Engineer: A lone cysteine lies in the strand at the heart of this site, on a DUF3467 domain-containing protein from Burkholderiales.

The target is: MDSNDKNDSKQGSATVKRKAAAKPETAPATGAQPAAGPEAASVPLRPNWDDSALQSAYANVCNVVGSREEIALLFGTNQAWQTDASGQVDLDVKLSHRIVLTPYTAKRLAQMLVQGVREYEQRFGEIKLA

The starting minibinder is: NDSLEEAEKEYEGFLEQLNKYKEAGVNIKAHLEIDEEDGEYEASLNIVIFGPKSEEERLKALLIIAEALLAFVEFQEKFWDAVDQ

Folding the sequences together gives this model.
Amino acid sequence: MDSNDKNDSKQGSATVKRKAAAKPETAPATGAQPAAGPEAASVPLRPNWDDSALQSAYANVCNVVGSREEIALLFGTNQAWQTDASGQVDLDVKLSHRIVLTPYTAKRLAQMLVQGVREYEQRFGEIKLA
Amino acid sequence: NDSLEEAEKEYEGFLEQLNKYKEAGVNIKAHLEIDEEDGEYEASLNIVIFGPKSEEERLKALLIIAEALLAFVEFQEKFWDAVDQ
């Protein structure tokens, strides 16, 4: 399901968990690569941040989808949730943003998040109970 | 095929790793889709955040989410290495 220009979407909901509903995505490539300097740099990289196109959004749902060459982050909000008879949680999610990353960038992002939380814990987490 | 079997073992190990991350107000699920006819594979990690109440709970939820994302990316690397054998 692929290019759905119409209301006619495939509704064959076979409970087969081993079938990819392949929708090929032609995600754009990212091009930045830093030069790795072996000498401890006398001049570190200094980015010039231009936030003129920056957008803000709230999300409490993230779906991460991985393929060989891309990791996509799909952000949205839950509209409602309910648990079916099998114990699965069913959510009505409205997706708002899709960010496509290379696996390399996705890994760097995850590492940065872990490090950021641990630094926060060093400053504030020692007051709370284990 | 032996390479697919090894790749599926990587997914199962990832699922076991995810089971260690439990936190109130965070639901984490994973799914692996394999189209055996086309040989196409797609994995997904779904994260839902609902109702963290305190600063402590938010911080722990964020750490668990970040570690789950890192585990997912590392699983993807190992999965594709196994498929490519």

How do they meet?

Analyst: Every structure and effect on binding here comes from computation, with no experiment behind it. The binder's second strand pairs with target N60, C62, V64 and G66 through backbone hydrogen bonds. Its second helix covers a hydrophobic surface including target A110, L113, V114 and V117, and forms salt bridges with target R68, K107 and R118.

Engineer: Take K29->L/D35->E, in the binder's first strand. K29 grazes target Q88, and D35 grazes target R18 and K19.

Analyst: That variant ranks lower, so the start remains the baseline. L29 rests against target V89 and E35 brushes target K17. The binder shifts and its second strand loses contacts with target N60 and V64, which may be the cost.

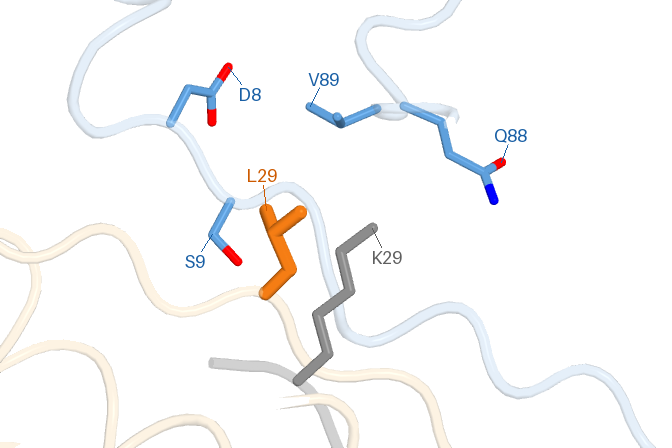
K29->L near target Q88 and V89, with the old side chain gray, the new one orange and target residues blue. Throughout, dashed lines are the polar contacts of just the one model drawn; the discussion ignores those that don't recur across predictions.

Engineer: What about H31->E/L70->V? H31, in the first strand, skims target K17, while L70, in the second helix, sits against target A110.

Analyst: Predicted binding is far weaker. No reliable placement emerges, so there are no new contacts to interpret, and neither swap can be singled out.

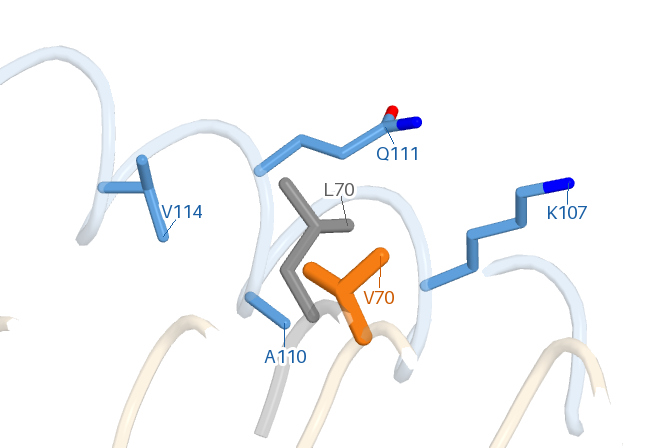
L70->V with target K107, A110, Q111 and V114.

Engineer: And K29->L/A43->L? K29 grazes target Q88, and the backbone of A43, in the second strand, bonds to target G66.

Analyst: The modelled interface deteriorates. L43 keeps the backbone bond, but L29 finds no stable partner. The shifted binder loses packing on target V64 and the salt bridge to target K107, plausibly explaining the decline.

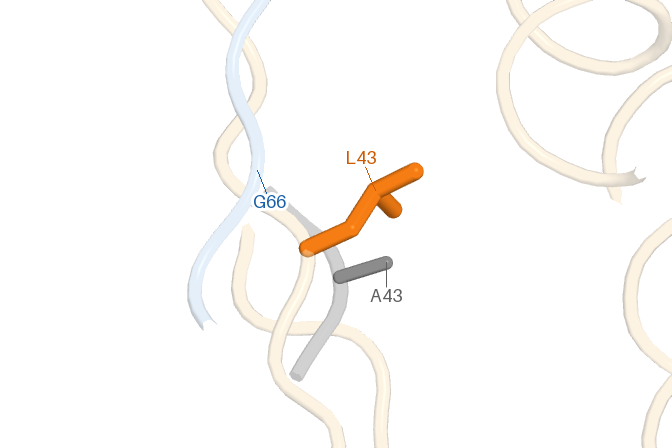
A43->L beside target G66.

Engineer: In the second helix, E56 brushes target K128, and A66 nestles against target L113 and V114. What does E56->L/A66->L do?

Analyst: It ranks far lower, with no dependable bound structure. Leucine may be too bulky where alanine fits between the helices, although the other swap could contribute.

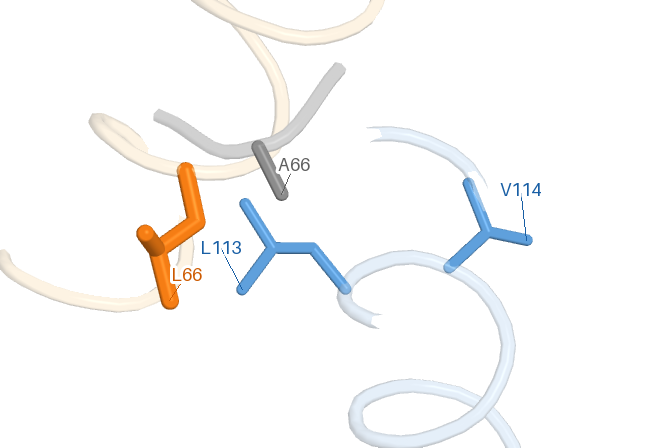
A66->L facing target L113 and V114.

Engineer: How about A43->L/L63->K? A43 has its backbone bond to target G66, and L63, in the second helix, contacts target V117.

Analyst: Predicted binding is improved, and this becomes the baseline. L43 preserves the bond. K63 still touches V117, reaches target I127 and L129, forms a salt bridge with target E121 and hydrogen-bonds to the I127 backbone. Lysine offers a greasy stem and a charged tip, which seems to suit this edge of the hydrophobic patch, even though the salt bridge to target R118 goes. Its effect is not isolated from that of L43.

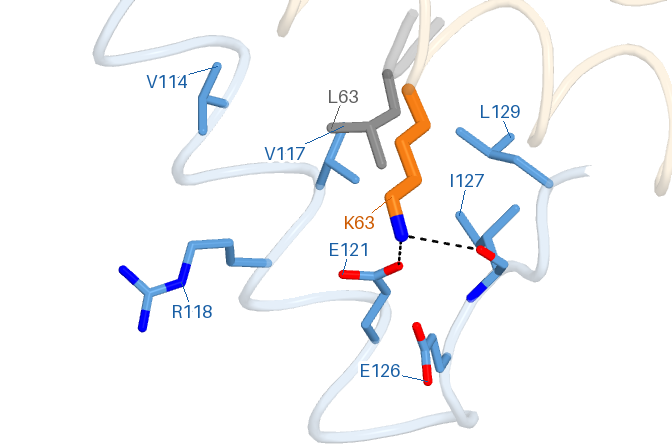
L63->K among target V117, E121, I127 and L129.

Engineer: From there, consider F50->L/A66->G. F50, in a binder loop, lightly touches target W81, and A66 lies against target L113 and V114.

Analyst: This one is predicted to bind more weakly. L50 has no lasting contact, and G66 only skims the target helix. Glycine removes a packing methyl group and tends to destabilize helices, so alanine may be the best fit of the three sizes.

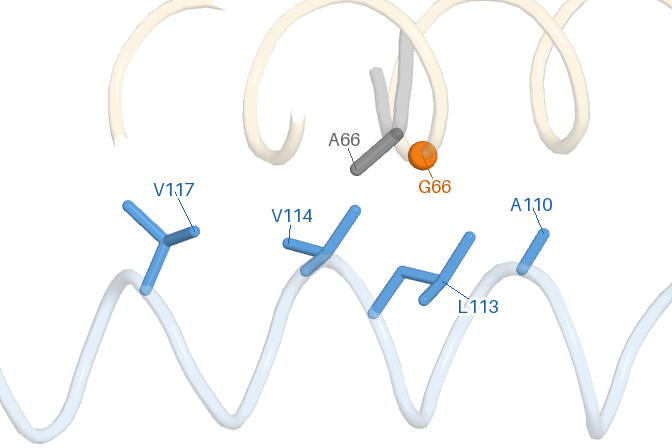
A66->G with target A110, L113, V114 and V117.

Engineer: What of I49->Y/W80->Y? I49 pairs its strand backbone with target N60, and W80, late in the second helix, leans on target S67 and R68.

Analyst: Predicted binding is essentially unchanged, so the baseline stays. Both tyrosines keep those contacts, probably because backbone pairing can accept different side chains and position 80 still has an aromatic ring.

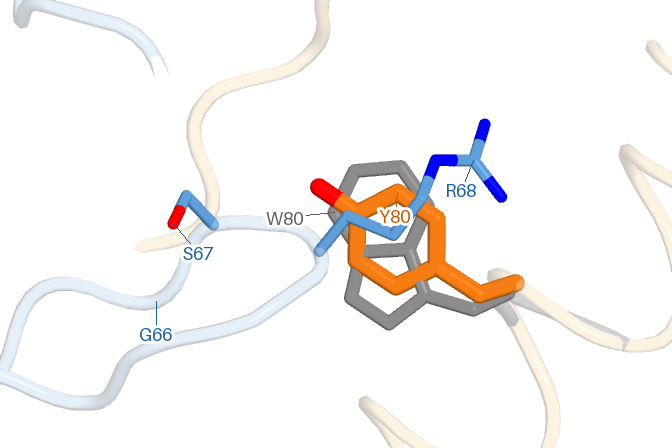
W80->Y near target G66, S67 and R68, with the old binder overlaid on the new pose.

Engineer: Then E42->M/L59->Y? E42, in the second strand, rests on target V65, and L59, in the second helix, on target Y120 and I127.

Analyst: It ranks about level and is not kept. M42 still covers V65, while Y59 retains Y120 but loses I127. Binder Y21, A24 and K60 pick up contacts with target L129, perhaps offsetting that loss.

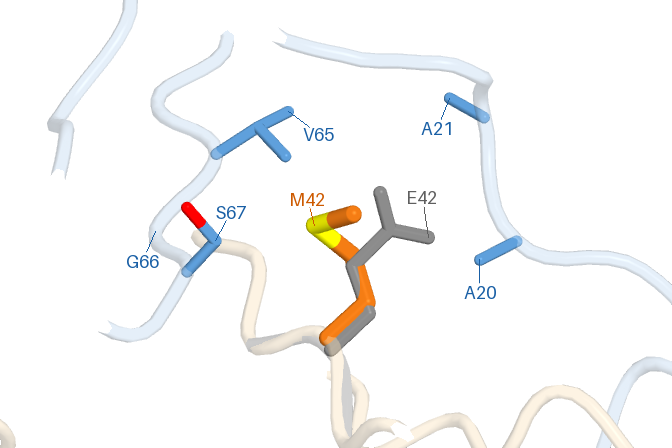
E42->M near target V65, G66 and S67, with the old binder overlaid on the new pose.

Engineer: E40, in the binder's second strand, grazes target R68, and D84, at the second helix's end, forms a salt bridge with it. What follows from E40->N/D84->H?

Analyst: There is little change in predicted binding, and the baseline holds. N40 makes no steady contact, while H84 lies against R68 and hydrogen-bonds to it, which may compensate for the lost charge pair.

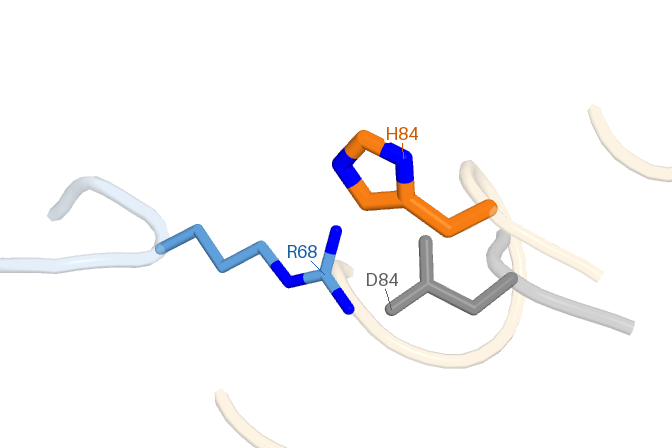
D84->H beside target R68.

Engineer: And S44->N/W80->F? S44, in the second strand, touches target V65, and W80 covers target S67 and R68.

Analyst: The variant ranks higher, and both swaps join the baseline. F80 keeps the loop contacts, while N44 only brushes target N63, V64 and V65. Binder L45 now packs against target V64, binder F72 against target G66, and binder Q76 against target P103 instead of G66. The smaller ring may let the binder settle more snugly, though either swap could be responsible.

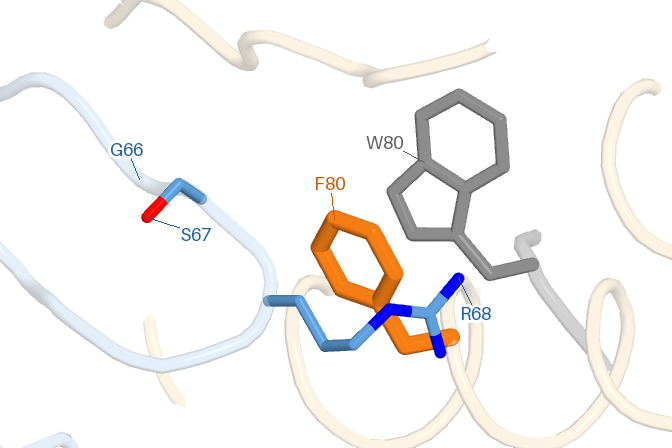
W80->F with target G66, S67 and R68.

Engineer: Next is L62->Q/D84->T, both in the second helix. L62 contacts target V117, and D84 pairs with target R68.

Analyst: Predicted binding stays about the same, and neither is adopted. Q62 scarcely reaches V117, and T84 hydrogen-bonds to R68. That suggests the leucine contact is minor and a neutral polar partner can serve the arginine.

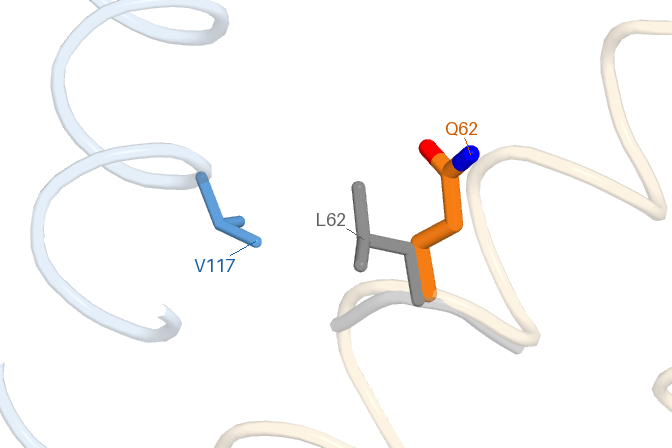
L62->Q beside target V117.

Engineer: What happens with Y21->L/L70->V? Y21, in the first helix, lies on target L129, and L70 on target A110 and V114.

Analyst: Predicted binding is reduced. L21 loses hold of the target, while V70 keeps both neighbours. The missing tyrosine contact may matter, but valine is also shorter than leucine and less suited to helices, and both variants carrying it fall behind.

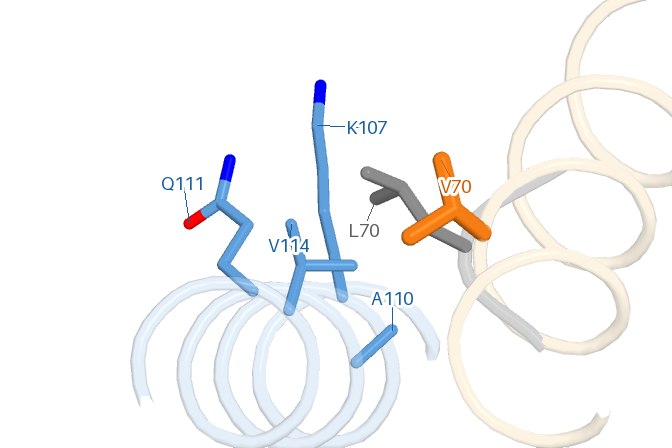
L70->V facing target K107, A110, Q111 and V114.

Engineer: Further along the second helix, F72 covers target V64 and G66, and E77 forms a salt bridge with target K107. How does F72->V/E77->Q fare?

Analyst: It ranks below the baseline. V72 hardly reaches V64, Q77 contacts K107 through a hydrogen bond and packing, and binder V73 loses target I71. Less hydrophobic coverage and the missing charge are both plausible causes.

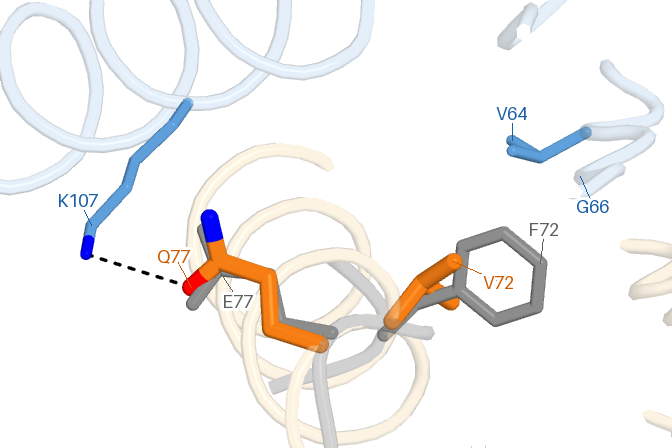
F72->V/E77->Q with target V64, G66 and K107.

Engineer: Consider E42->D/F80->W. E42 rests on target V65, and F80 on target S67 and R68.

Analyst: Weaker binding is predicted. The shorter D42 merely grazes target V65 and G66. W80 retains the loop contacts, but binder F72 leaves G66 and binder Q76 returns there from target P103. That reversal supports the idea that ring size influences how the helix sits, without clearing D42.

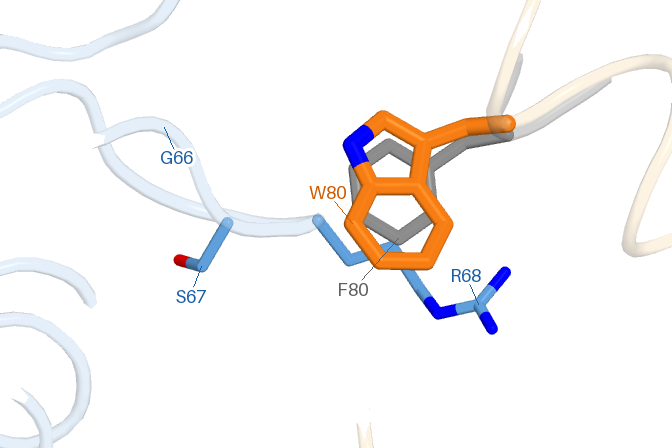
F80->W near target G66, S67 and R68.

Engineer: What about L43->I/D84->E? L43 both touches target G66 and bonds to its backbone, and D84 has its salt bridge to target R68.

Analyst: Here the modelled interface deteriorates. I43 keeps the bond but loses the packing, and binder Q76 loses target P103. E84 maintains the bridge and lies against R68. Isoleucine's branching near the backbone may fit less well, or the longer acid may nudge the helix.

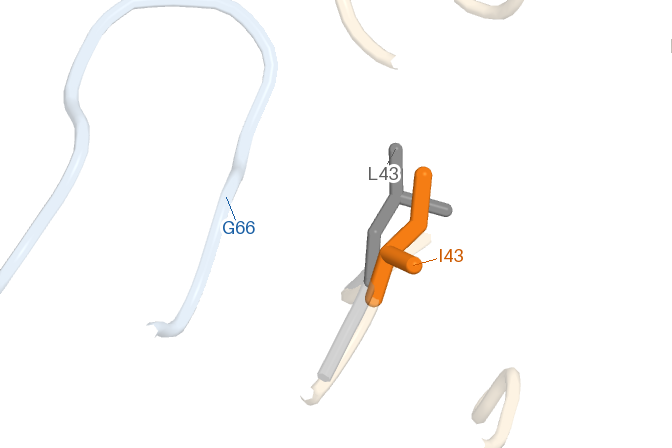
L43->I beside target G66.

Engineer: And E42->Y/F80->S, where E42 meets target V65 and F80 meets target S67 and R68?

Analyst: Predicted binding is much weaker. S80 has no stable contact, and Y42 lies on S67 instead of V65. Binder G39 and Y41 gain contacts with that target loop, but these apparently cannot replace the ring at 80, the V65 packing, or both.

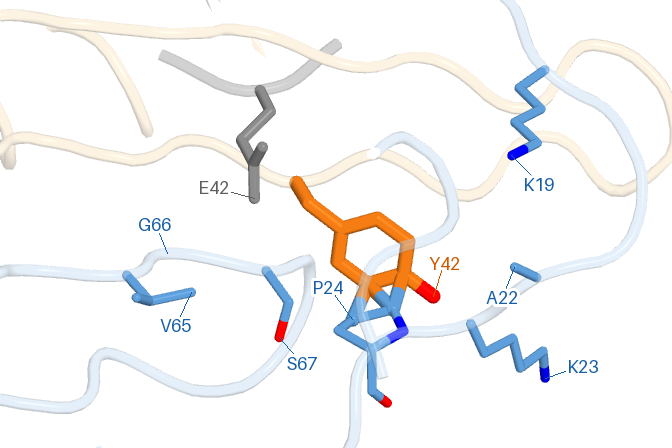
E42->Y among target K19, V65, G66 and S67.

Engineer: How does N44->A/D84->E compare? N44 brushes target N63, V64 and V65, and D84 pairs with target R68.

Analyst: It ranks lower. A44 makes the same light contacts and E84 keeps the salt bridge, so the local changes explain little. The binder shifts and its L45 loses target V64, a possible cause.

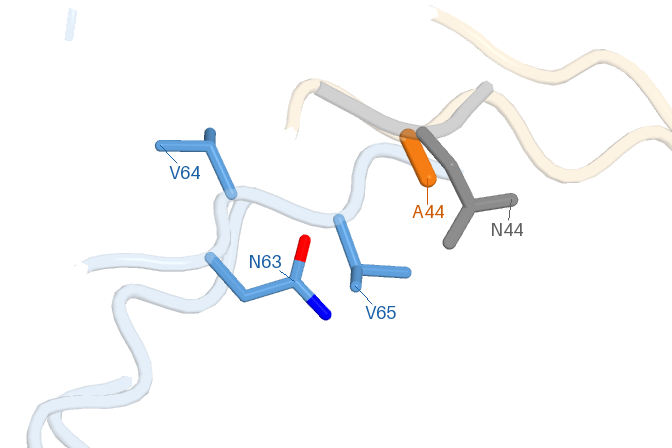
N44->A near target N63, V64 and V65, with the old binder overlaid on the new pose.

Engineer: Which design is best overall?

Analyst: The one carrying A43->L/S44->N/L63->K/W80->F. It ranks far above the start, with a confidently predicted interface.

Its sequence is: NDSLEEAEKEYEGFLEQLNKYKEAGVNIKAHLEIDEEDGEYELNLNIVIFGPKSEEERLKALKIIAEALLAFVEFQEKFFDAVDQ

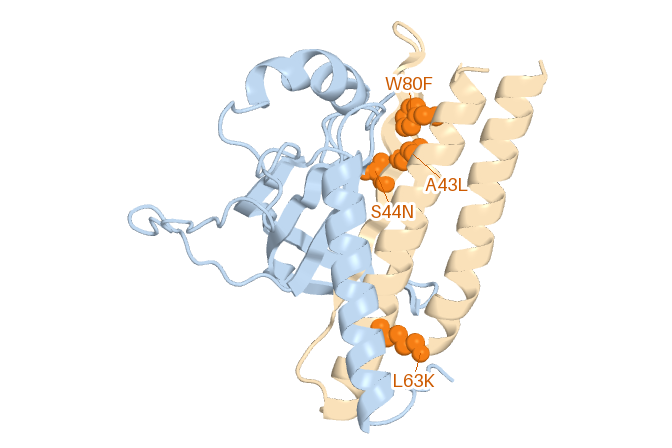
The final complex, with the target pale blue, the binder pale orange and side chains that differ from the start as orange spheres.

Engineer: So what does this target want from a binder?

Analyst: The predictions favor a strand and a helix working together. Binder positions 43, 45, 47 and 49 pair their backbones with target G66, V64, C62 and N60, while a long, flexible side chain at 42, glutamate or methionine, covers target V65. On the helix, they favor a small A66 beside hydrophobic L69, L70, F72 and V73.

Around that core, they favor binder K63 reaching target E121 and I127, binder E77 facing target K107, and an aromatic ring at 80, preferably phenylalanine, against target S67 and R68. Binder position 84 appears to accept aspartate, histidine or threonine as a partner for that arginine.

Because the swaps come in pairs, individual blame is uncertain. Still, the predictions argue against leucine or glycine at binder position 66, valine at 70 or 72, serine at 80, glutamate at 84, leucine at 29, and aspartate or tyrosine at 42.